The binder covered a largely hydrophobic patch on a glyoxalase from Bacillales, where loops, a pair of strands and neighbouring helices meet, with charged side chains around the rim. Every structure and binding effect described here was computed, and none was measured.

Target sequence: MNMIKGLLHAQITIPTGAEKEARAFYCDVLGLEEVSKPASLIDREGFWLKAGDRTLFVGVSDTEGRNAYLSYEVANIDDMRERLQSYGILLKECKAIPDYERFECFDPFGNILEFIMPISAFTYCS

Starting minibinder, 65 residues: NEFVPLTPENAEKYSFQIKLIAKVALEQKGSKEKALEEIRKMLERFGFENVENYLEVFKKALEEL

The predicted pose of the binder on its target:
């Protein structure tokens, strides 16, 4: 039995004043749904996104680096690639990982995003 | 092929990202010279080789702001 049940959420940072640009990228381009702040975090500057069953906090900070590297599992990586390309997003071809297709991009602030999908029907269905 | 190097000839295809990055950097740094240096650091962190080719595209975007 694992004492840790899973990751509850992840955090990335953006600079002060950049929430509109962050929403343009994460909501409009990536299609993530914005959700309400948890009541206990009302005074924390930033906004919350739904990513599947978990959430992502986009937090404002002028002192933290924009060096997050988060992996987003996608249902169809070809559709995600085409979507990002249609918005004119630069994609980086990544080193191969067995049984996965993946690529990277970066947000306007320097955080890196990986999009990844199992490419084996056996692996995906198991 | 999923990666295409930025050039002045193909920059319009990526104009959304280019303009957004340039706007954010300018707002944070307060000058176009400092913004371009921040963009250089970002591209180096992402692992682009020959960053100078990409910087001309961003320099032009900053000039429009």
């Amino acid at each position: 039995m694992n004492m840790i049940k899973g990751l509850l959420h992840a955090q990335i940072t953006i600079p002060t004043g950049a929430e509109k640009e962050a929403r343009a990228f994460y909501c409009d381009v990536l299609g993530l749904e914005e959700v309400s702040k948890p009541a206990s975090l009302i005074d924390r500057e930033g906004f919350w996104l739904k990513a599947g069953d978990r959430t992502l906090f986009v937090g404002v900070s002028d002192t933290e680096g924009r060096n997050a590297y988060l992996s987003y599992e996608v249902a169809n990586i070809d559709d995600m690639r085409e979507r990002l390309q249609s918005y004119g997003i630069l994609l980086k071809e990544c080193k191969a990982i067995p049984d996965y297709e993946r690529f990277e991009c970066f947000d306007p602030f320097g955080n890196i995003l990986e999009f990844i999908m199992p490419i084996s029907a056996f692996t995906y269905c198991s | 092929n999923e990666f295409v190097p930025l050039t002045p000839e193909n920059a319009e295809k990526y104009s959304f990202q280019i303009k957004l990055i340039a706007k954010v950097a300018l707002e944070q740094k307060g000058s176009k010279e400092k913004a371009l240096e921040e963009i250089r650091k970002m591209l180096e962190r992402f692992g682009f080789e020959n960053v100078e080719n990409y910087l001309e595209v961003f320099k032009k975007a900053l000039e429009e702001l």

In the starting model, the binder's first helix laid Y14, F16, L20, I21 and V24 along a stretch running from target I89 to P108 and F109, while binder Q17 hydrogen bonded to the backbone of target L90 and F106. The second helix brought M42 and F46 against target F106. At the rim, binder K23 and E27 lay near target E21. Each round mutated the best design so far, the incumbent, and was compared with it.

## Round 1: Y14F and F48Y

Y14F with F48Y was predicted to be tolerated, with no real change. In the first helix, F14 covered target G88, I89 and L90 as the tyrosine had, suggesting that the ring mattered more than the hydroxyl. Loop residue 48 loosened its hold on target L90 and F106. The starting design remained the incumbent.

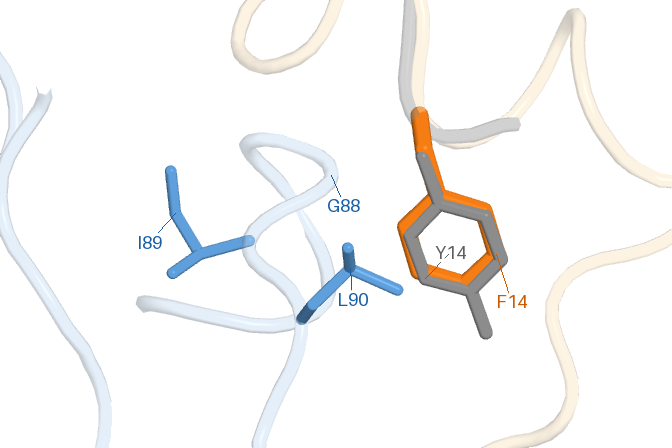
Y14F beside target G88, I89 and L90, with the old side chain gray, the new one orange and target residues blue. These views use one predicted model apiece and draw its polar contacts as dashes; the description keeps to bonds found in a majority of the models.

## Round 2: Y14F and F46Y

Pairing Y14F with F46Y had a neutral predicted effect, and neither was kept. F14 again preserved its contacts. In the second helix, Y46 still met target K92, F106 and I112 but lost E104, C105 and a backbone hydrogen bond to K92, which suggested some leeway there.

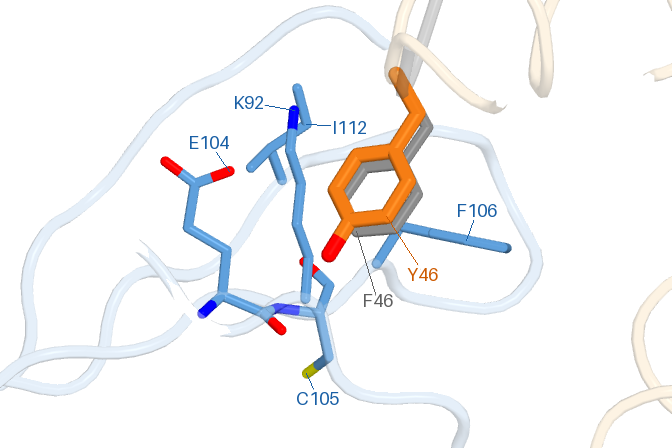
F46Y with target K92, E104, C105, F106 and I112.

## Round 3: F16Q and M42A

F16Q and M42A together were predicted to be severely damaging. Binder F16 had rested on target V29 and I89, and M42 on target F106 and G110. The variant could not be placed reliably. Making one side chain polar and truncating the other probably removed hydrophobic support from both helices.

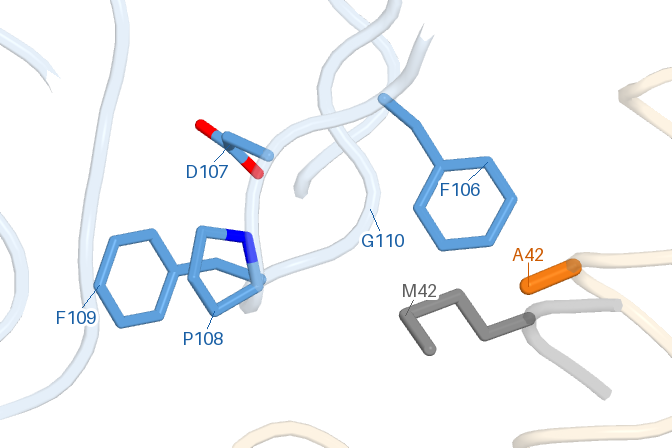
M42A with the target stretch from F106 to G110.

## Round 4: F3V and L43F

F3V with L43F gave a better predicted binder, which became the incumbent. In the second helix, L43 had only grazed target F106, whereas F43 packed against both L90 and F106, plausibly filling spare hydrophobic space. In the N-terminal loop, V3 kept target K92 but lost L91. Binder Q17 also lost its hydrogen bond to target F106. The contacts pointed toward F43, though its effect was not isolated.

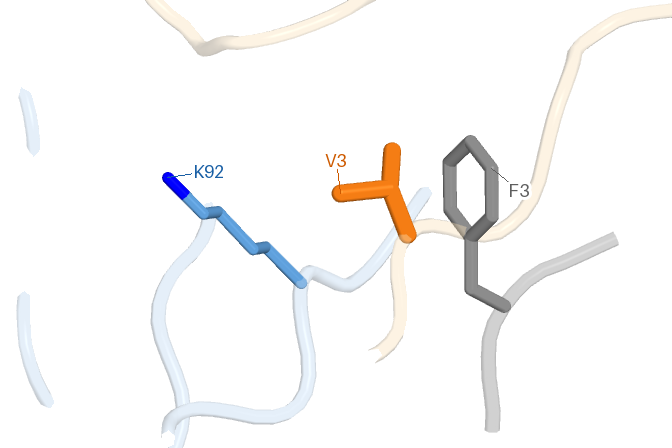
F3V near target K92, with the old binder laid onto the new pose.

## Round 5: V24M and F46M

The predicted effect of V24M with F46M was negative. M24, in the first helix, retained target E21 and F109, and M46 retained the phenylalanine's partners while adding target I112. Binder I21 came away from target F106, but the contacts offered little other explanation. Both methionines were dropped.

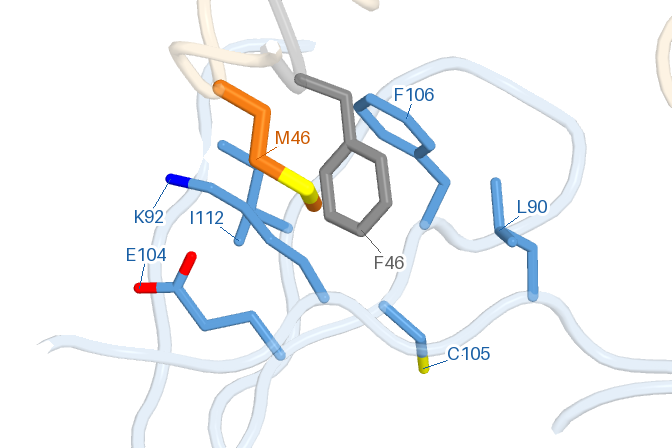
F46M among target L90, K92, E104, C105, F106 and I112.

## Round 6: F43P and F46M

Combining F43P with F46M produced a much poorer predicted binder. M46 behaved as before, but P43 lost target L90 and scarcely reached F106. Proline lacks a backbone NH and may also have distorted the second helix. A new hydrogen bond from binder R45 to the backbone of target R66 did not rescue the variant.

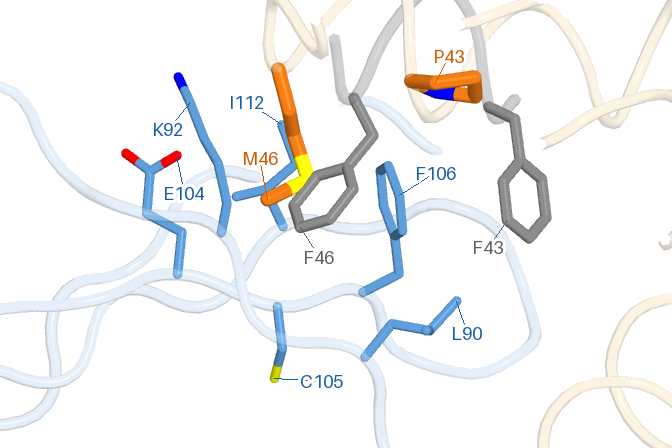
F46M and F43P with target L90, K92, F106 and I112.

## Round 7: V24A and G47H

V24A with G47H was predicted to be highly damaging. A24 kept target F109 but no longer reached E21, and loop residue 47 only brushed target K92 before and after. These small changes did not account for so large a loss. Glycine may have allowed a turn after the second helix that histidine adopts less easily.

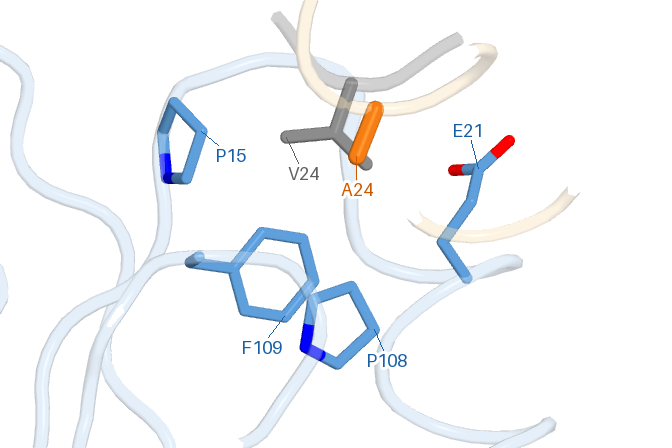
V24A with target P15, E21, P108 and F109.

## Round 8: M42V and R45Y

The second-helix mutations M42V and R45Y had a strongly negative predicted effect. M42 had lain against target F106, F109 and G110, while R45 had been marginal, near target R66 and N67. No dependable pose emerged. Valine is shorter than methionine and less suited to a helix, so lost reach was one plausible cause.

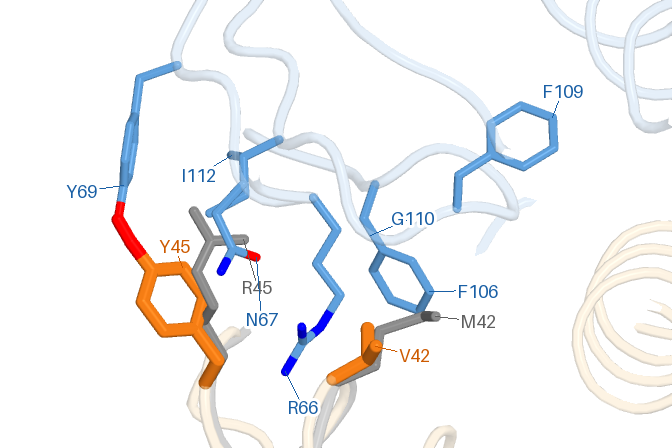
M42V and R45Y with target R66, N67, F106, F109 and G110.

## Round 9: Q28Y and M42L

With Q28Y and M42L, the design was a poorer predicted binder. In the first helix, Y28 packed against target P15, which the glutamine had only skimmed. L42 held target F106 and G110 but lost F109. Every replacement of M42 had accompanied a decline, consistent with a preference for a long, unbranched chain, although each came with another mutation.

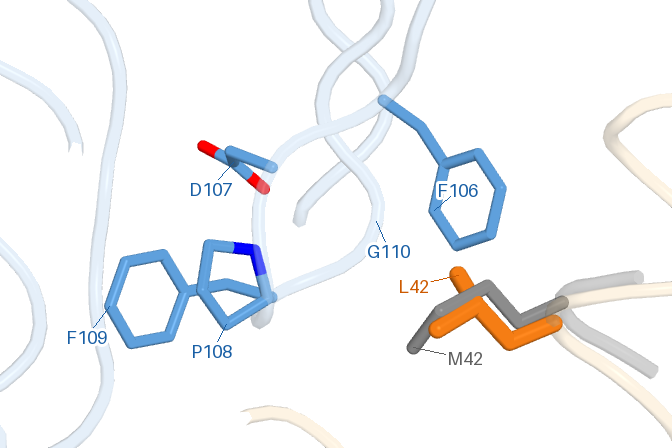
M42L beside target F106 through G110.

## Round 10: F16Y and F43E

F16Y plus F43E was predicted to be very damaging, and the model gave no trustworthy placement. Binder F16 had occupied a nonpolar site formed by target A24, V29 and I89, and F43 had covered target L90 and F106. Burying a hydroxyl at the first site or a carboxylate at the second would cost favourable contact with water, the charge probably more so.

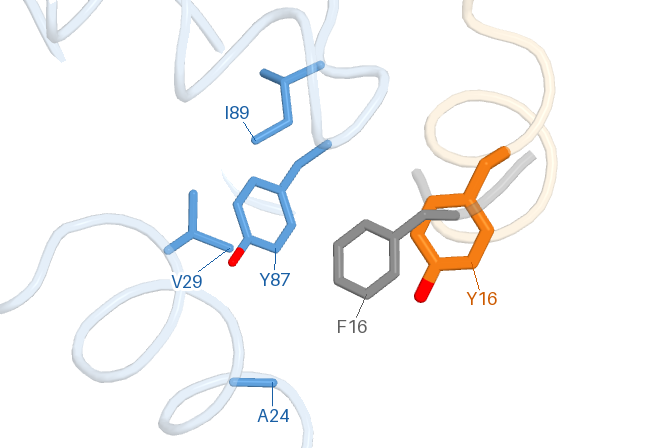
F16Y with target A24, V29, Y87 and I89.

## Round 11: K23R and F43W

Introducing K23R and F43W made a far poorer predicted binder. R23, in the first helix, preserved the salt bridge with target E21 and added packing against it, while W43 still met target L90 and F106. The contacts left the decline unexplained, though tryptophan may have been too bulky for a space that accepted leucine and phenylalanine.

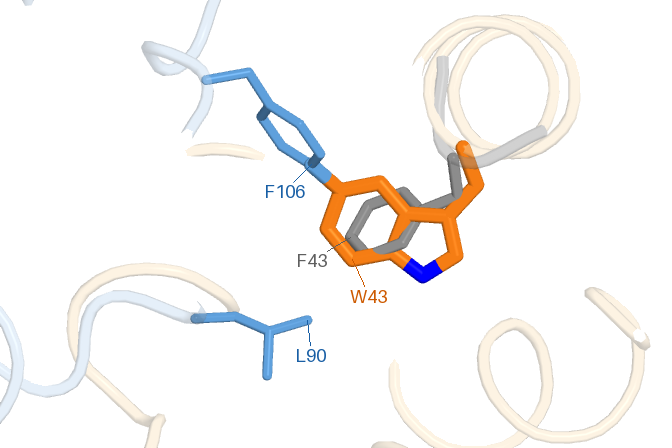
F43W against target L90 and F106.

## Round 12: V3Y and E27K

V3Y with E27K was predicted to be advantageous, and both were carried forward. Where V3 had met only target K92, the larger Y3 also reached L91 and F106. In the first helix, E27 had placed a negative charge beside target E21. K27 replaced that likely repulsion with a salt bridge and hydrogen bonded to the backbone of target G17. Binder K23 gave up its own bridge to E21, while M42 lost target F106 and F43 lost target L90. Either mutation could have driven the gain.

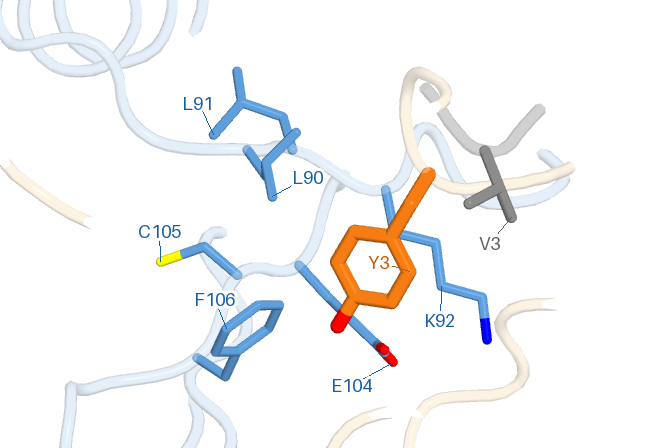
V3Y with target L90, L91, K92 and F106.

## Round 13: Y14R and Q28W

For Y14R with Q28W, the predicted effect was sharply negative. R14 retained target G88 but lost I89 and L90, and binder Y3 slipped off target F106. W28 kept target P15 and added R66. Since phenylalanine had been tolerated at position 14, losing the ring over that nonpolar loop seemed a likely cause, although W28 may have contributed.

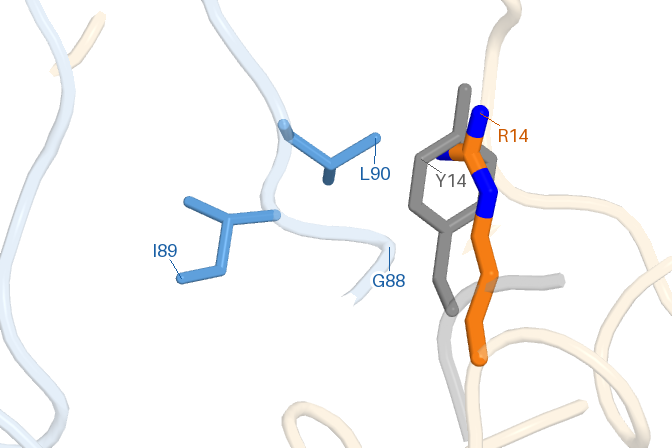
Y14R beside target G88, I89 and L90.

## Round 14: Q28K and F46L

Q28K and F46L yielded a better predicted binder and a new incumbent. K28 stayed against target P15 and formed a salt bridge with E64, pairing with another acid on the rim. The smaller L46 kept target F106 and I112 while losing G110, and binder L20 gained target A24. The added charge pair offered a simple explanation, but leucine may also have fitted better.

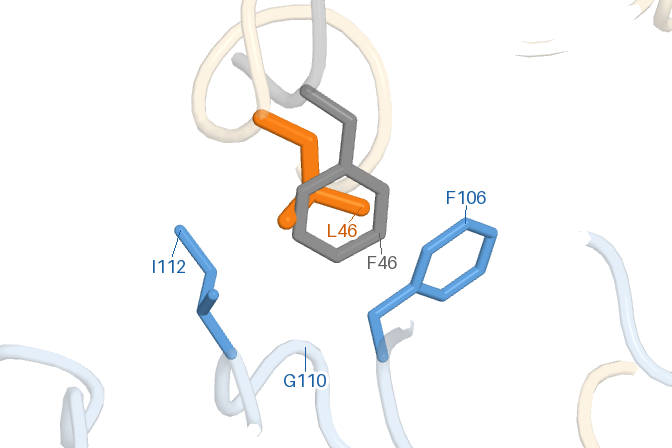
F46L with target F106, G110 and I112.

## Round 15: Y3Q and V4L

The N-terminal mutations Y3Q and V4L were predicted to be damaging. In the incumbent, Y3 spread across target L90, L91, K92, C105 and F106, whereas Q3 retained only L91. Residue 4 was peripheral in both forms. A flexible polar chain probably could not replace the ring's broad packing surface.

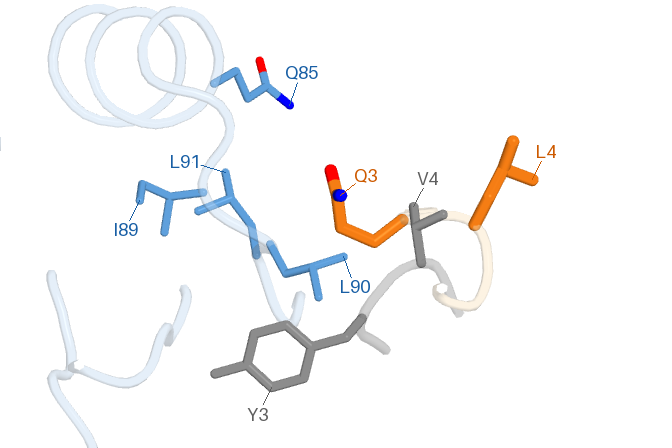
Y3Q and V4L near target I89, L90 and L91, with the old binder laid onto the new pose.

## Round 16: I21K and K27H

I21K with K27H had a large negative predicted effect, leaving the binder's position uncertain. In the first helix, I21 had packed against target P108, and K27 had engaged target E21 and G17. Lysine at 21 would bring charge onto a nonpolar surface, while histidine at 27, shorter and mostly neutral, would be unlikely to maintain the salt bridge.

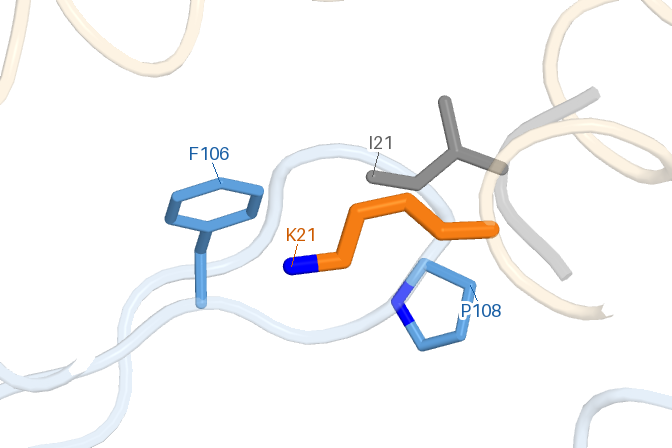
I21K near target F106 and P108.

## Round 17: L20P and L46F

L20P alongside L46F was predicted to be deeply damaging, with no reliable complex. Binder L20 had contacted target E21, A24 and P108, and L46 had met target F106 and I112. Phenylalanine had served at 46 in earlier incumbents, so the likelier cause was proline disrupting the first helix and removing leucine's packing.

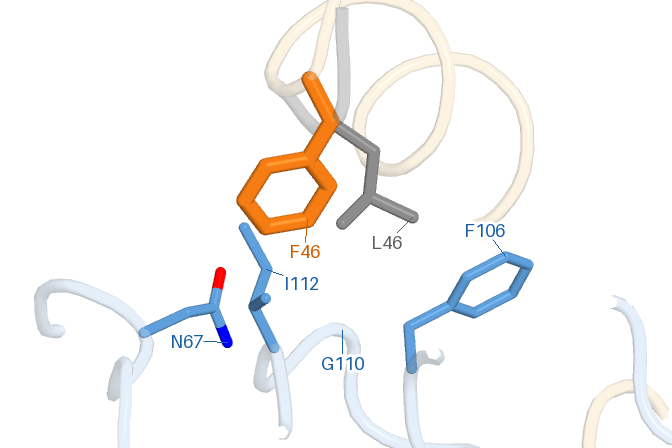
L46F with target N67, F106, G110 and I112, the variant laid onto the earlier design's pose.

## Round 18: K27R and L46F

K27R with L46F was a poorer predicted binder, and the incumbent stood. R27 kept the salt bridge to target E21 and the hydrogen bond to G17, but its packing shifted from E21 to G17 and A18. F46 met the same partners as leucine, and binder K28 lost target P15. The contacts did not clearly explain the decline.

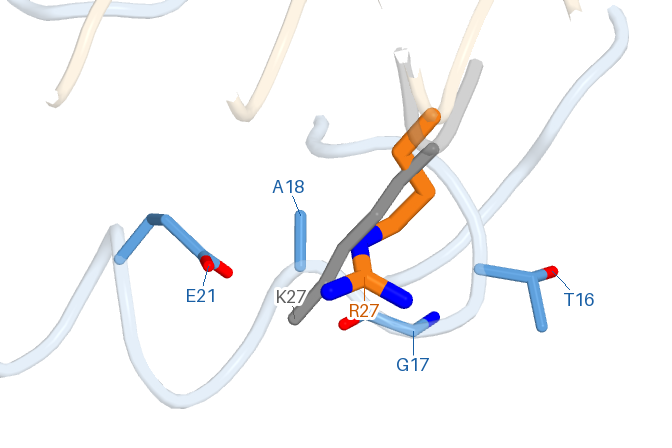
K27R with target T16, G17, A18 and E21.

## The final design

The design from round 14 was the best overall and a far better predicted binder than the start, with a confidently modelled interface. Its net changes were F3Y, E27K, Q28K, L43F and F46L.

Final sequence: NEYVPLTPENAEKYSFQIKLIAKVALKKKGSKEKALEEIRKMFERLGFENVENYLEVFKKALEEL

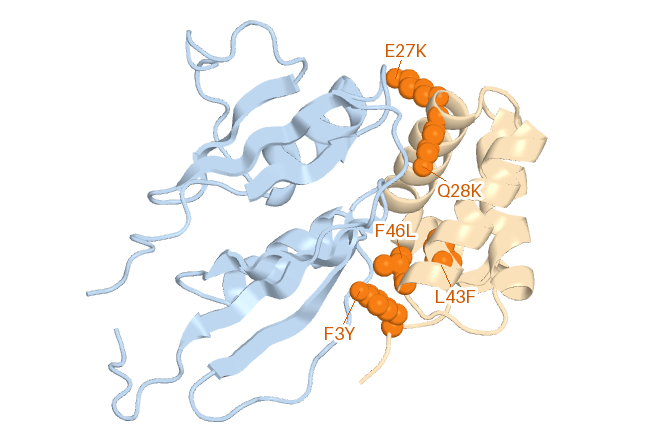
The final complex, with the target pale blue, the binder pale orange and side chains that differ from the start as orange spheres.

## What this target wants

The predictions favoured hydrophobic cover around target F106 and the loop from G88 to K92. On the binder, that meant tyrosine at 3, tyrosine or phenylalanine at 14, phenylalanine at 43 and leucine at 46, a position with some leeway. They also favoured keeping F16 against target V29 and I89, L20 and I21 against P108, V24 against F109, and M42 beside G110. Binder Q17, never varied, supplied hydrogen bonds to the target backbone.

At the rim, the predictions favoured lysines at binder 27 and 28, facing target E21 and E64. Variants with arginine or histidine at 27, or large rings at 28, fared worse.

Because mutations came in pairs, these preferences remained inferences. The predictions argued against polar or charged side chains at binder 14, 16, 21 and 43, shorter ones at 42, tryptophan at 43, and proline within either helix. Keeping or adding contacts did not by itself ensure a better predicted binder.